# A minibinder for a DUF2239 family protein from Rhodanobacteraceae

Target: MTNPSQKTAVQTTDSLAPARLQQVSRNVTMLPRHWEWLALQSRSASGTLRLLIDDARRDRDGAHRVRESKEKCYQFMRDMAGNRPHFEEAIRALFAANAALFHEKIALWPAAIREEISILSAPVWASVTEAESGS

Starting binder: MEEEEEEAEEALRAAMREMWEALSKIKRYMNEKIKAMRERARGDEEAMRKLERLQARVDEEFDEIADEILRFRSEIIREIREIFRQ

Predicted complex (target, then binder):
Amino acid sequence: MTNPSQKTAVQTTDSLAPARLQQVSRNVTMLPRHWEWLALQSRSASGTLRLLIDDARRDRDGAHRVRESKEKCYQFMRDMAGNRPHFEEAIRALFAANAALFHEKIALWPAAIREEISILSAPVWASVTEAESGS
Amino acid sequence: MEEEEEEAEEALRAAMREMWEALSKIKRYMNEKIKAMRERARGDEEAMRKLERLQARVDEEFDEIADEILRFRSEIIREIREIFRQ
Repeated sequence: MTNPSQKTAVQTTDSLAPARLQQVSRNVTMLPRHWEWLALQSRSASGTLRLLIDDARRDRDGAHRVRESKEKCYQFMRDMAGNRPHFEEAIRALFAANAALFHEKIALWPAAIREEISILSAPVWASVTEAESGS
Repeated sequence: MEEEEEEAEEALRAAMREMWEALSKIKRYMNEKIKAMRERARGDEEAMRKLERLQARVDEEFDEIADEILRFRSEIIREIREIFRQ
């Protein structure tokens, strides 16, 4: 039930795809090299584009979540721990997404402060883990 | 039952987020006011020393409040889990 069935099914089975009831078609103009590249992919042009768009959205949404996490964590640290040792080093590590250095620099801060920081900063470190496994 | 327990814990986490956010905002306000007083007291060493002590006292009180918030969360989490232990 692979490519030959799908090729034949393009004529008959498009109406059977559940996601088809939620899909919308539009005409798009792209350069010839874009269509040539899409034709070389293992999936259909539409399937390839959906994957690329979903990946780009996930990356953008993830980057937004990470940026928001960094800002909220920074604001909390500035307000609640701005007088602590290594504060500026911890901030630099946070924005660099360097988890090891960050946790080293806040290690001696009050436990309640560190626990809230852990919650606020969690999205920052999850994105690094995803980027490393996605490579 | 486990789903209801998780909902209760999520609601607690949301409430704690609001509490931490409010605490941080209040401390920021106090930090800004003390900073403004220090600017006006520039050149007056006795006033500056008094304002430094005030800032240290504020820092201590907010650290104590942070400890209380952590204890409160721990206590409520324990009670939530006890309710659903059945």

All structures and shifts in binding described here are computed predictions, and none has been confirmed by measurement.

## Around the target's Phe76 and Glu116

Following a step that gives the binder arginine in place of Trp20 and glutamine in place of Arg28, the target is predicted to be bound far worse than by the starting design. Trp20 rests against the target's Phe76 and Glu116, hydrogen-bonding to the latter, while Arg28 forms a salt bridge with target Asp79. With both gone, no reliable pose emerges, and either loss could be responsible.

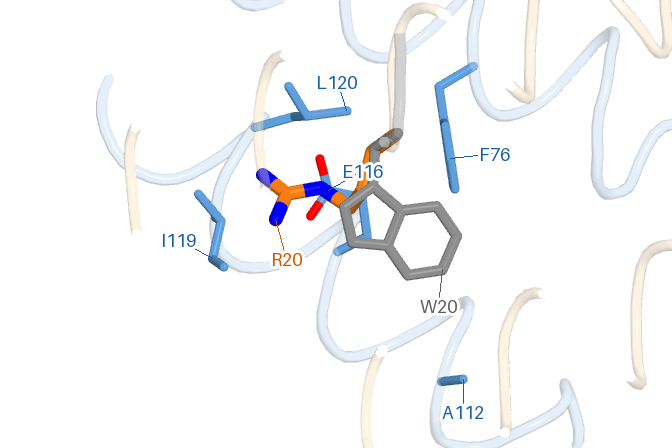
Arginine in place of Trp20, overlaid on the earlier pose near target Phe76, Ala112 and Glu116, with the old side chain gray, the new one orange and target residues blue. Throughout, dashed lines are the polar contacts of just the one model drawn; the text goes by what most predictions agree on, which may be fewer bonds.

In the variant with methionine in place of binder Glu9, the predicted interaction is strengthened. Neither side chain steadily touches the target, so the contacts do not explain the gain. This design becomes the current lead.

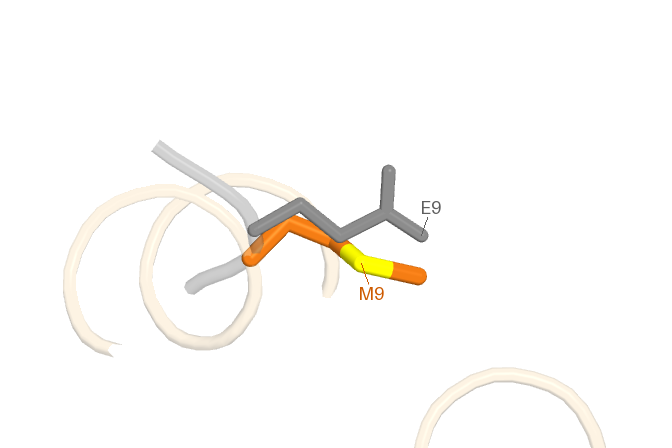
Methionine in place of Glu9, with no target residue near enough to draw.

As a result of tyrosine in place of Trp20, proline in place of Lys27, glutamate in place of Asp59 and phenylalanine in place of Asp67, predicted affinity falls sharply. The binder no longer docks convincingly. In the current lead, Lys27 hydrogen-bonds to the backbone of target Asp79 and Met80, and Asp59 to target Asn83. A proline in mid-helix is an obvious suspect, though not separable from the rest.

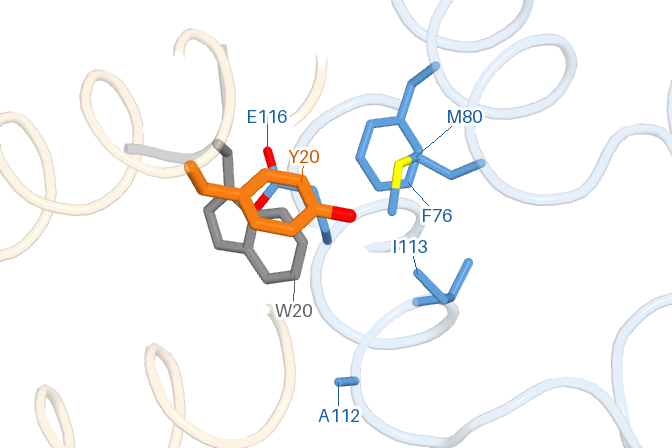
Tyrosine in place of Trp20, overlaid on the earlier pose near target Phe76, Met80 and Glu116.

Next come phenylalanine in place of Trp20, aspartate in place of Asn31 and leucine in place of Ala47, and the result is a much looser binder in the model. Phe20 still meets target Phe76 and Glu116 but gives up the hydrogen bond and the contact with target Ala112. Asn31 donates a hydrogen bond to the backbone of target Asp79, whereas Asp31 only grazes that residue and may be repelled by its charge. Position 47 stays clear of the target.

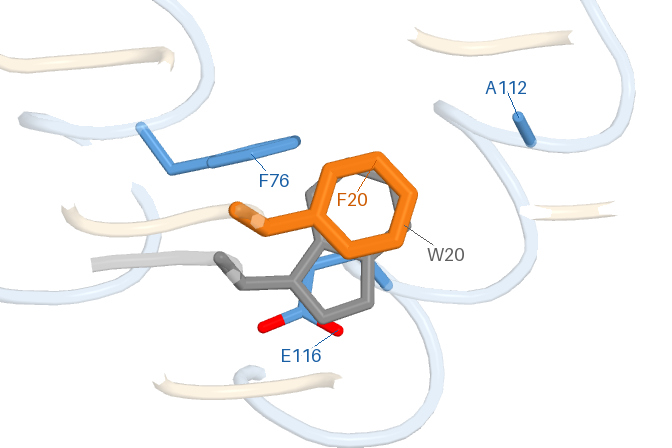
Phenylalanine in place of Trp20, beside target Phe76, Ala112 and Glu116.

With phenylalanine in place of Trp20 and alanine in place of the binder's own Arg78, the target should be bound about as well as by the current lead, which stays. Position 78 makes no lasting contact, and Phe20 packs as in the previous step. The smaller ring thus seems tolerable, which shifts suspicion for that earlier loss toward Asp31.

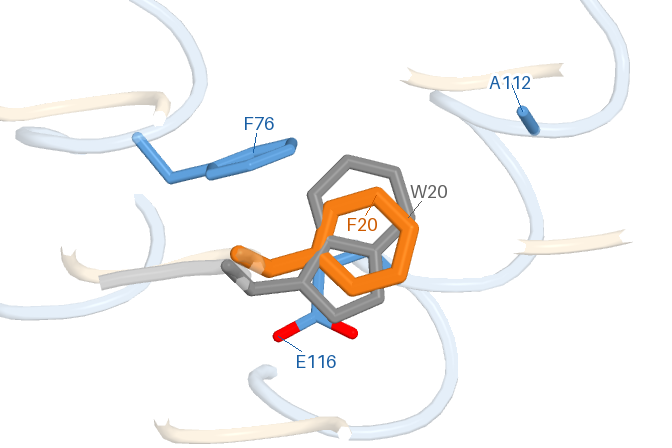
Phenylalanine in place of Trp20, with target Phe76, Ala112 and Glu116.

In the variant with arginine in place of binder Glu5, the modelled interaction is preserved. The charge reverses at a position that does not engage the target, and the change is not kept.

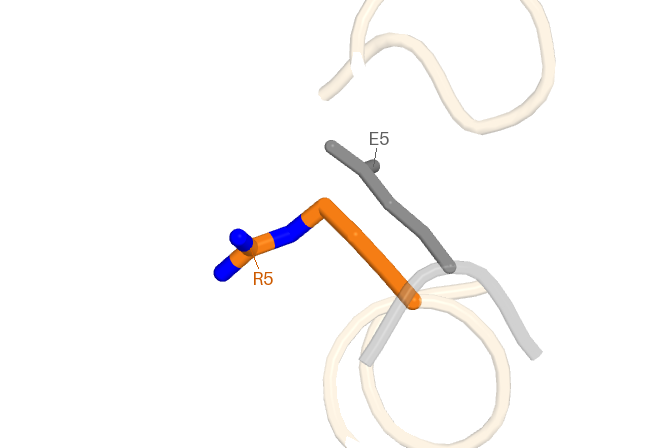
Arginine in place of Glu5, with no target residue in range.

As a result of threonine in place of Trp20, methionine in place of Lys27 and tyrosine in place of Leu70, computed affinity drops steeply. No dependable pose is found. Threonine is probably too short to cover target Phe76, methionine cannot donate lysine's hydrogen bonds, and tyrosine may crowd target Ala112 and Glu115, where Leu70 lies.

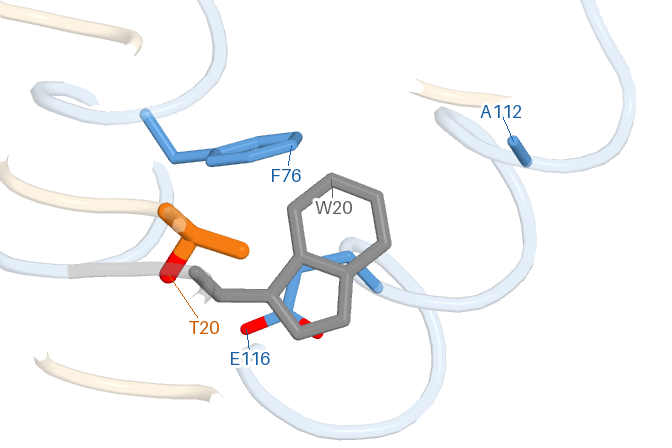
Threonine in place of Trp20, near target Phe76, Ala112 and Glu116.

Histidine in place of Trp20, leucine in place of Asp63 and alanine in place of Asp67 together make a far looser predicted binder. Its placement is uncertain. The step puts a smaller, more polar ring at position 20 and removes Asp63's salt bridge to target Arg84, while Asp67 has only a glancing contact with target Ala112 to lose.

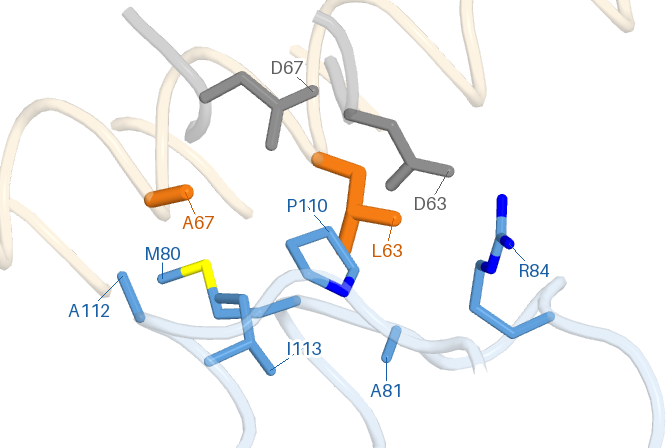
Leucine in place of Asp63 and alanine in place of Asp67, near target Arg84, Pro110 and Ala112.

Following phenylalanine in place of Trp20 and lysine in place of Glu61, the target is expected to be bound better than by the current lead. Phe20 again sits against target Phe76 and Glu116, so tryptophan's hydrogen bond appears dispensable. Lys61 makes no steady contact, and because the same ring brought no gain in other company, it cannot simply take the credit. Both changes carry forward.

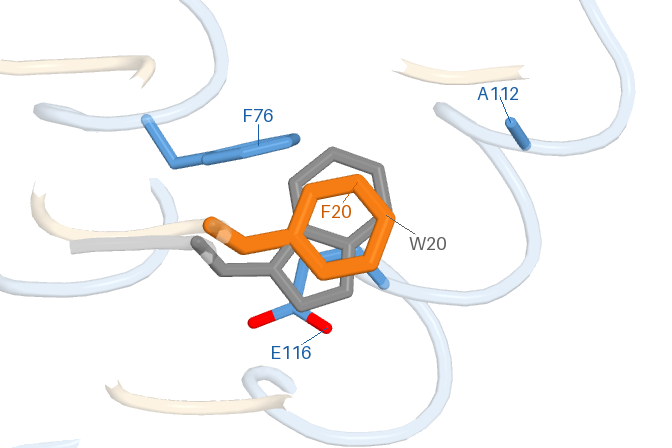
Phenylalanine in place of Trp20, facing target Phe76, Ala112 and Glu116.

## Along the target's Met80 and Arg84

In the variant with proline in place of Glu21, tyrosine in place of Leu23 and phenylalanine in place of Arg73, the predicted interaction is greatly weakened. The model cannot settle on a pose. Glu21 merely brushes target Lys72, but proline could distort the first helix. Tyrosine may be too bulky where Leu23 meets target Met80, and phenylalanine cannot replace Arg73's salt bridge to target Glu115.

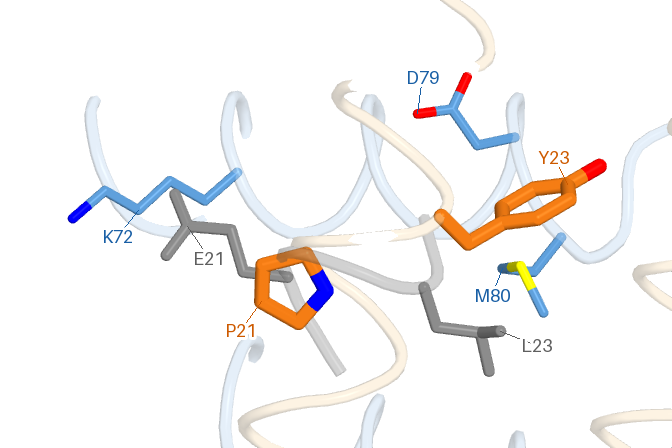
Tyrosine in place of Leu23 and proline in place of Glu21, near target Lys72, Asp79 and Met80.

As a result of alanine in place of Ser24, phenylalanine in place of Asp63 and alanine in place of Leu70, predicted affinity increases. Position 24 trades a hydrogen bond to target Asp79 for packing against target Phe76 and Met80. Phe63 gives up the salt bridge and instead lies against target Arg84, Pro110 and Ile113, a surface offering plenty of hydrocarbon to a ring. Ala70 keeps target Ala112 but lets go of Glu115, and binder Lys27 loses some of its hold on target Asp79 and Met80. The new nonpolar contacts plausibly outweigh these losses, though no change is tested alone. All three enter the current lead.

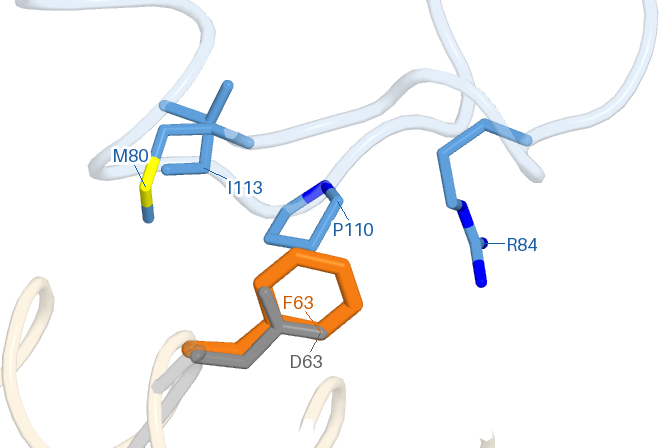
Phenylalanine in place of Asp63, among target Met80, Arg84, Pro110 and Ile113.

Arginine in place of binder Glu82 yields a design predicted to bind about as tightly as the current lead. Neither residue holds a contact with the target, and the glutamate stays.

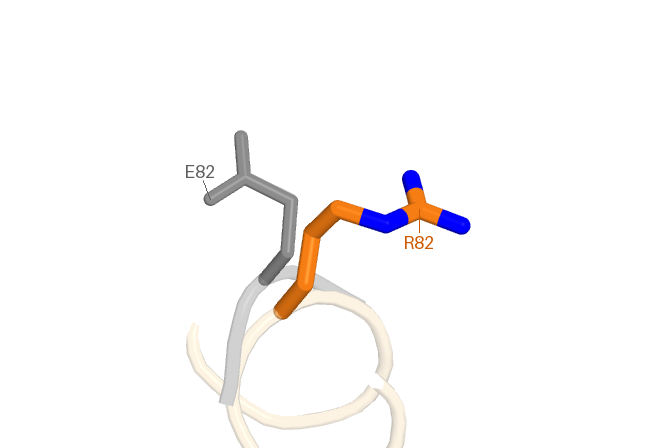
Arginine in place of Glu82, with no target residue close enough to show.

Following isoleucine in place of Phe62 and glycine in place of Ala66, the target is predicted to be bound far worse. Both original residues touch it only lightly, Phe62 at Met80 and Ala66 at Ala112 and Ile113. Yet the pose shifts: Gly66 makes no steady contact, Ala24 leaves target Phe76 and Met80, and Lys27 loses its hydrogen bond to the backbone of target Asp79. Binder Arg13 gains a salt bridge to target Glu115 and Phe20 gains packing, evidently without compensating. The original pair may brace the helices, which flexible glycine would do poorly.

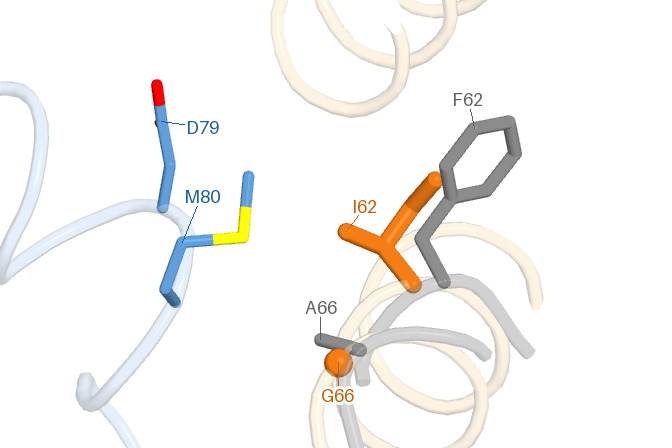
Isoleucine in place of Phe62 and glycine in place of Ala66, with the old binder overlaid on the new pose near target Asp79 and Met80.

## The polar edge at target Asp79 and Asn83

In the variant with threonine in place of Arg28 and asparagine in place of Asp67, the computed interaction is much weaker. No trustworthy pose remains. Arg28 packs and pairs with target Asp79 despite the like charge of target Arg78 nearby, and threonine has neither the reach nor the charge for that. Since Asp67 scarcely meets the target, the arginine is the likelier loss.

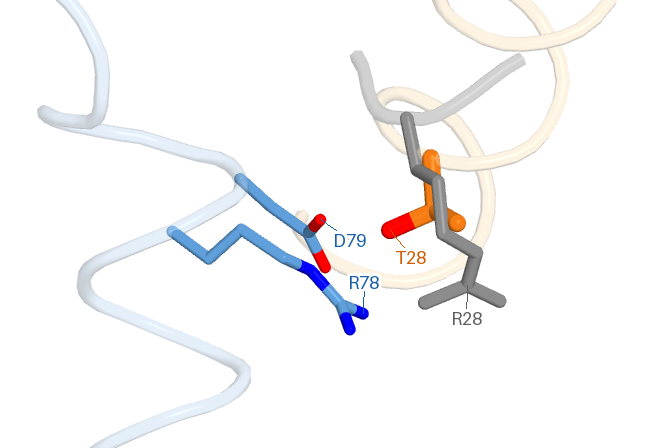
Threonine in place of Arg28, beside target Arg78 and Asp79.

As a result of glutamate in place of Asp59 alone, predicted affinity decreases sharply. Asp59 hydrogen-bonds to target Asn83, while Glu59 only skims Asn83 and Met80. Binder Asn31 also loses its bond to the backbone of target Asp79, and new packing of Arg73 on target Glu115 does not make up the difference. The charge is the same, so one extra methylene apparently spoils the geometry.

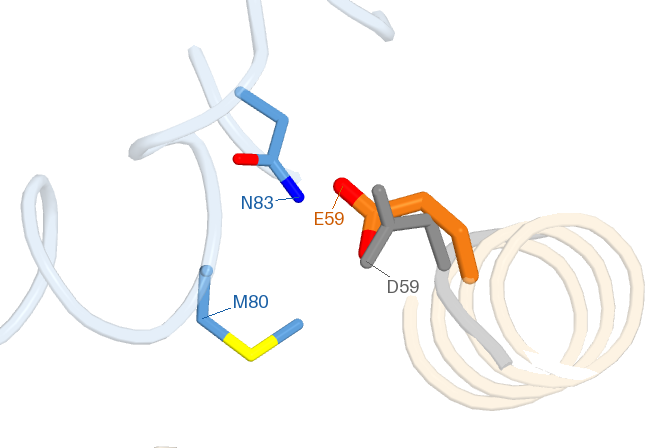
Glutamate in place of Asp59, near target Met80 and Asn83.

## The binder's periphery and the central contacts

The next step puts arginine in place of Glu18, lysine in place of Met19, glutamate in place of Tyr29 and lysine in place of Ile76, and the resulting binder is predicted to be tighter than the current lead. None of these binder positions steadily contacts the target before or after, so the reason is unclear. All four changes are kept.

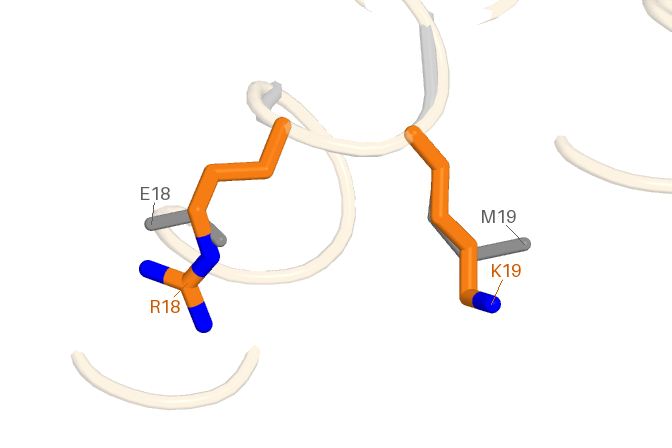
Arginine in place of Glu18 and lysine in place of Met19, with no target residue nearby.

With phenylalanine in place of Met30 and arginine in place of Glu82, the target should be bound about as well as before. Both binder positions remain out of contact, and neither change is adopted.

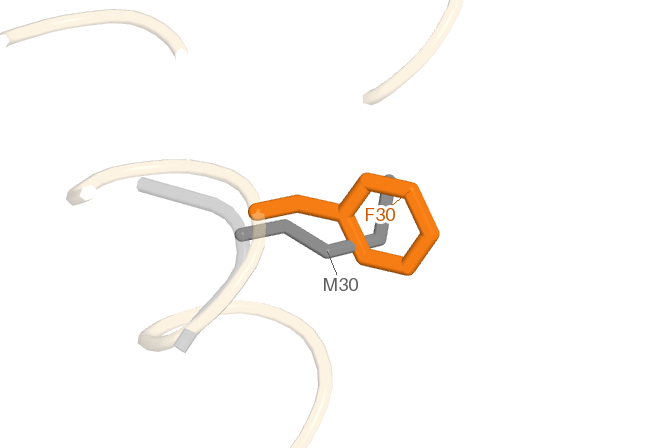
Phenylalanine in place of Met30, with no target residue within drawing distance.

In the variant with asparagine in place of Phe20, tyrosine in place of Phe63 and asparagine in place of Arg73, the predicted interaction is severely weakened. The binder docks differently. Asn20 meets target Met80 rather than Phe76 and Glu116, Tyr63 leaves target Arg84, Pro110 and Ile113 for Asn83, and Asn73 loses the salt bridges to target Glu115 and Glu116. With so many anchors altered, tyrosine's hydroxyl cannot be singled out.

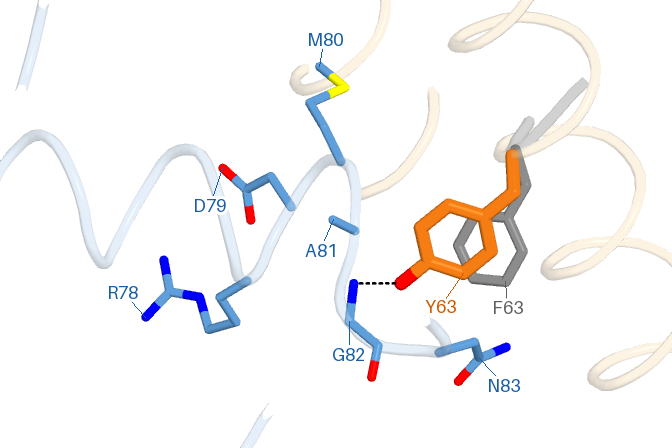
Tyrosine in place of Phe63, with the old binder overlaid on the new pose near target Asp79, Met80 and Asn83.

As a result of histidine in place of Phe20, lysine in place of Leu23 and leucine in place of Asp59, modelled affinity falls a long way. No convincing pose appears. More polar groups replace those covering target Phe76 and Met80, and leucine cannot hydrogen-bond to target Asn83, so each change could contribute.

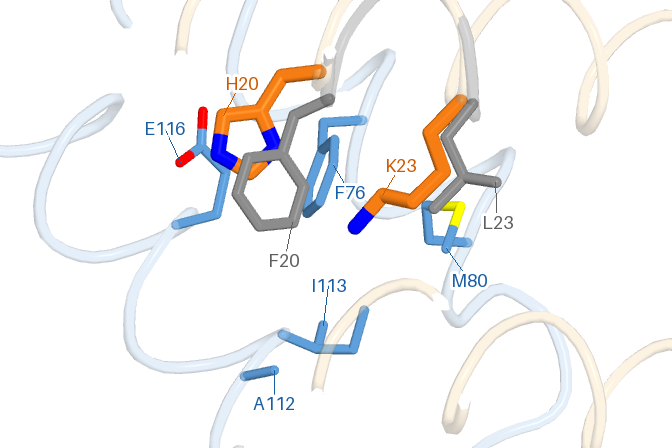
Histidine in place of Phe20 and lysine in place of Leu23, overlaid on the earlier pose near target Phe76, Met80 and Glu116.

## What this target wants

The best design is the one completed by Arg18, Lys19, Glu29 and Lys76, and it also carries Met9, Phe20, Ala24, Lys61, Phe63 and Ala70. It has a confidently modelled interface and is predicted to bind far better than the start.

Final binder: MEEEEEEAMEALRAAMRRKFEALAKIKREMNEKIKAMRERARGDEEAMRKLERLQARVDEKFFEIADEIARFRSEKIREIREIFRQ

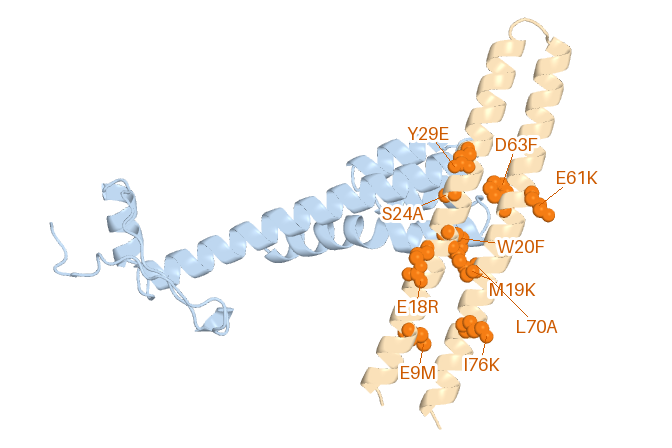
The final complex, with the target pale blue, the binder pale orange and side chains that differ from the start as orange spheres.

The predictions favor a largely nonpolar center: phenylalanine or tryptophan at binder position 20 against target Phe76 and Glu116, Leu23 and a small Ala24 against target Met80, Phe63 across target Arg84, Pro110 and Ile113, and Ala70 against target Ala112. Around it they favor well-matched polar groups: Lys27 and Asn31 for the backbone of target Asp79, Arg28 for its carboxylate, a short Asp59 for target Asn83, and Arg73 for target Glu115 and Glu116.

The clearest change to avoid is lengthening Asp59 to glutamate. On the weaker evidence of combined changes, the predictions also disfavor small or polar residues at binder position 20, an acid at 31, removing the arginines at 28 and 73, disturbing Phe62 and Ala66, and proline within the first helix.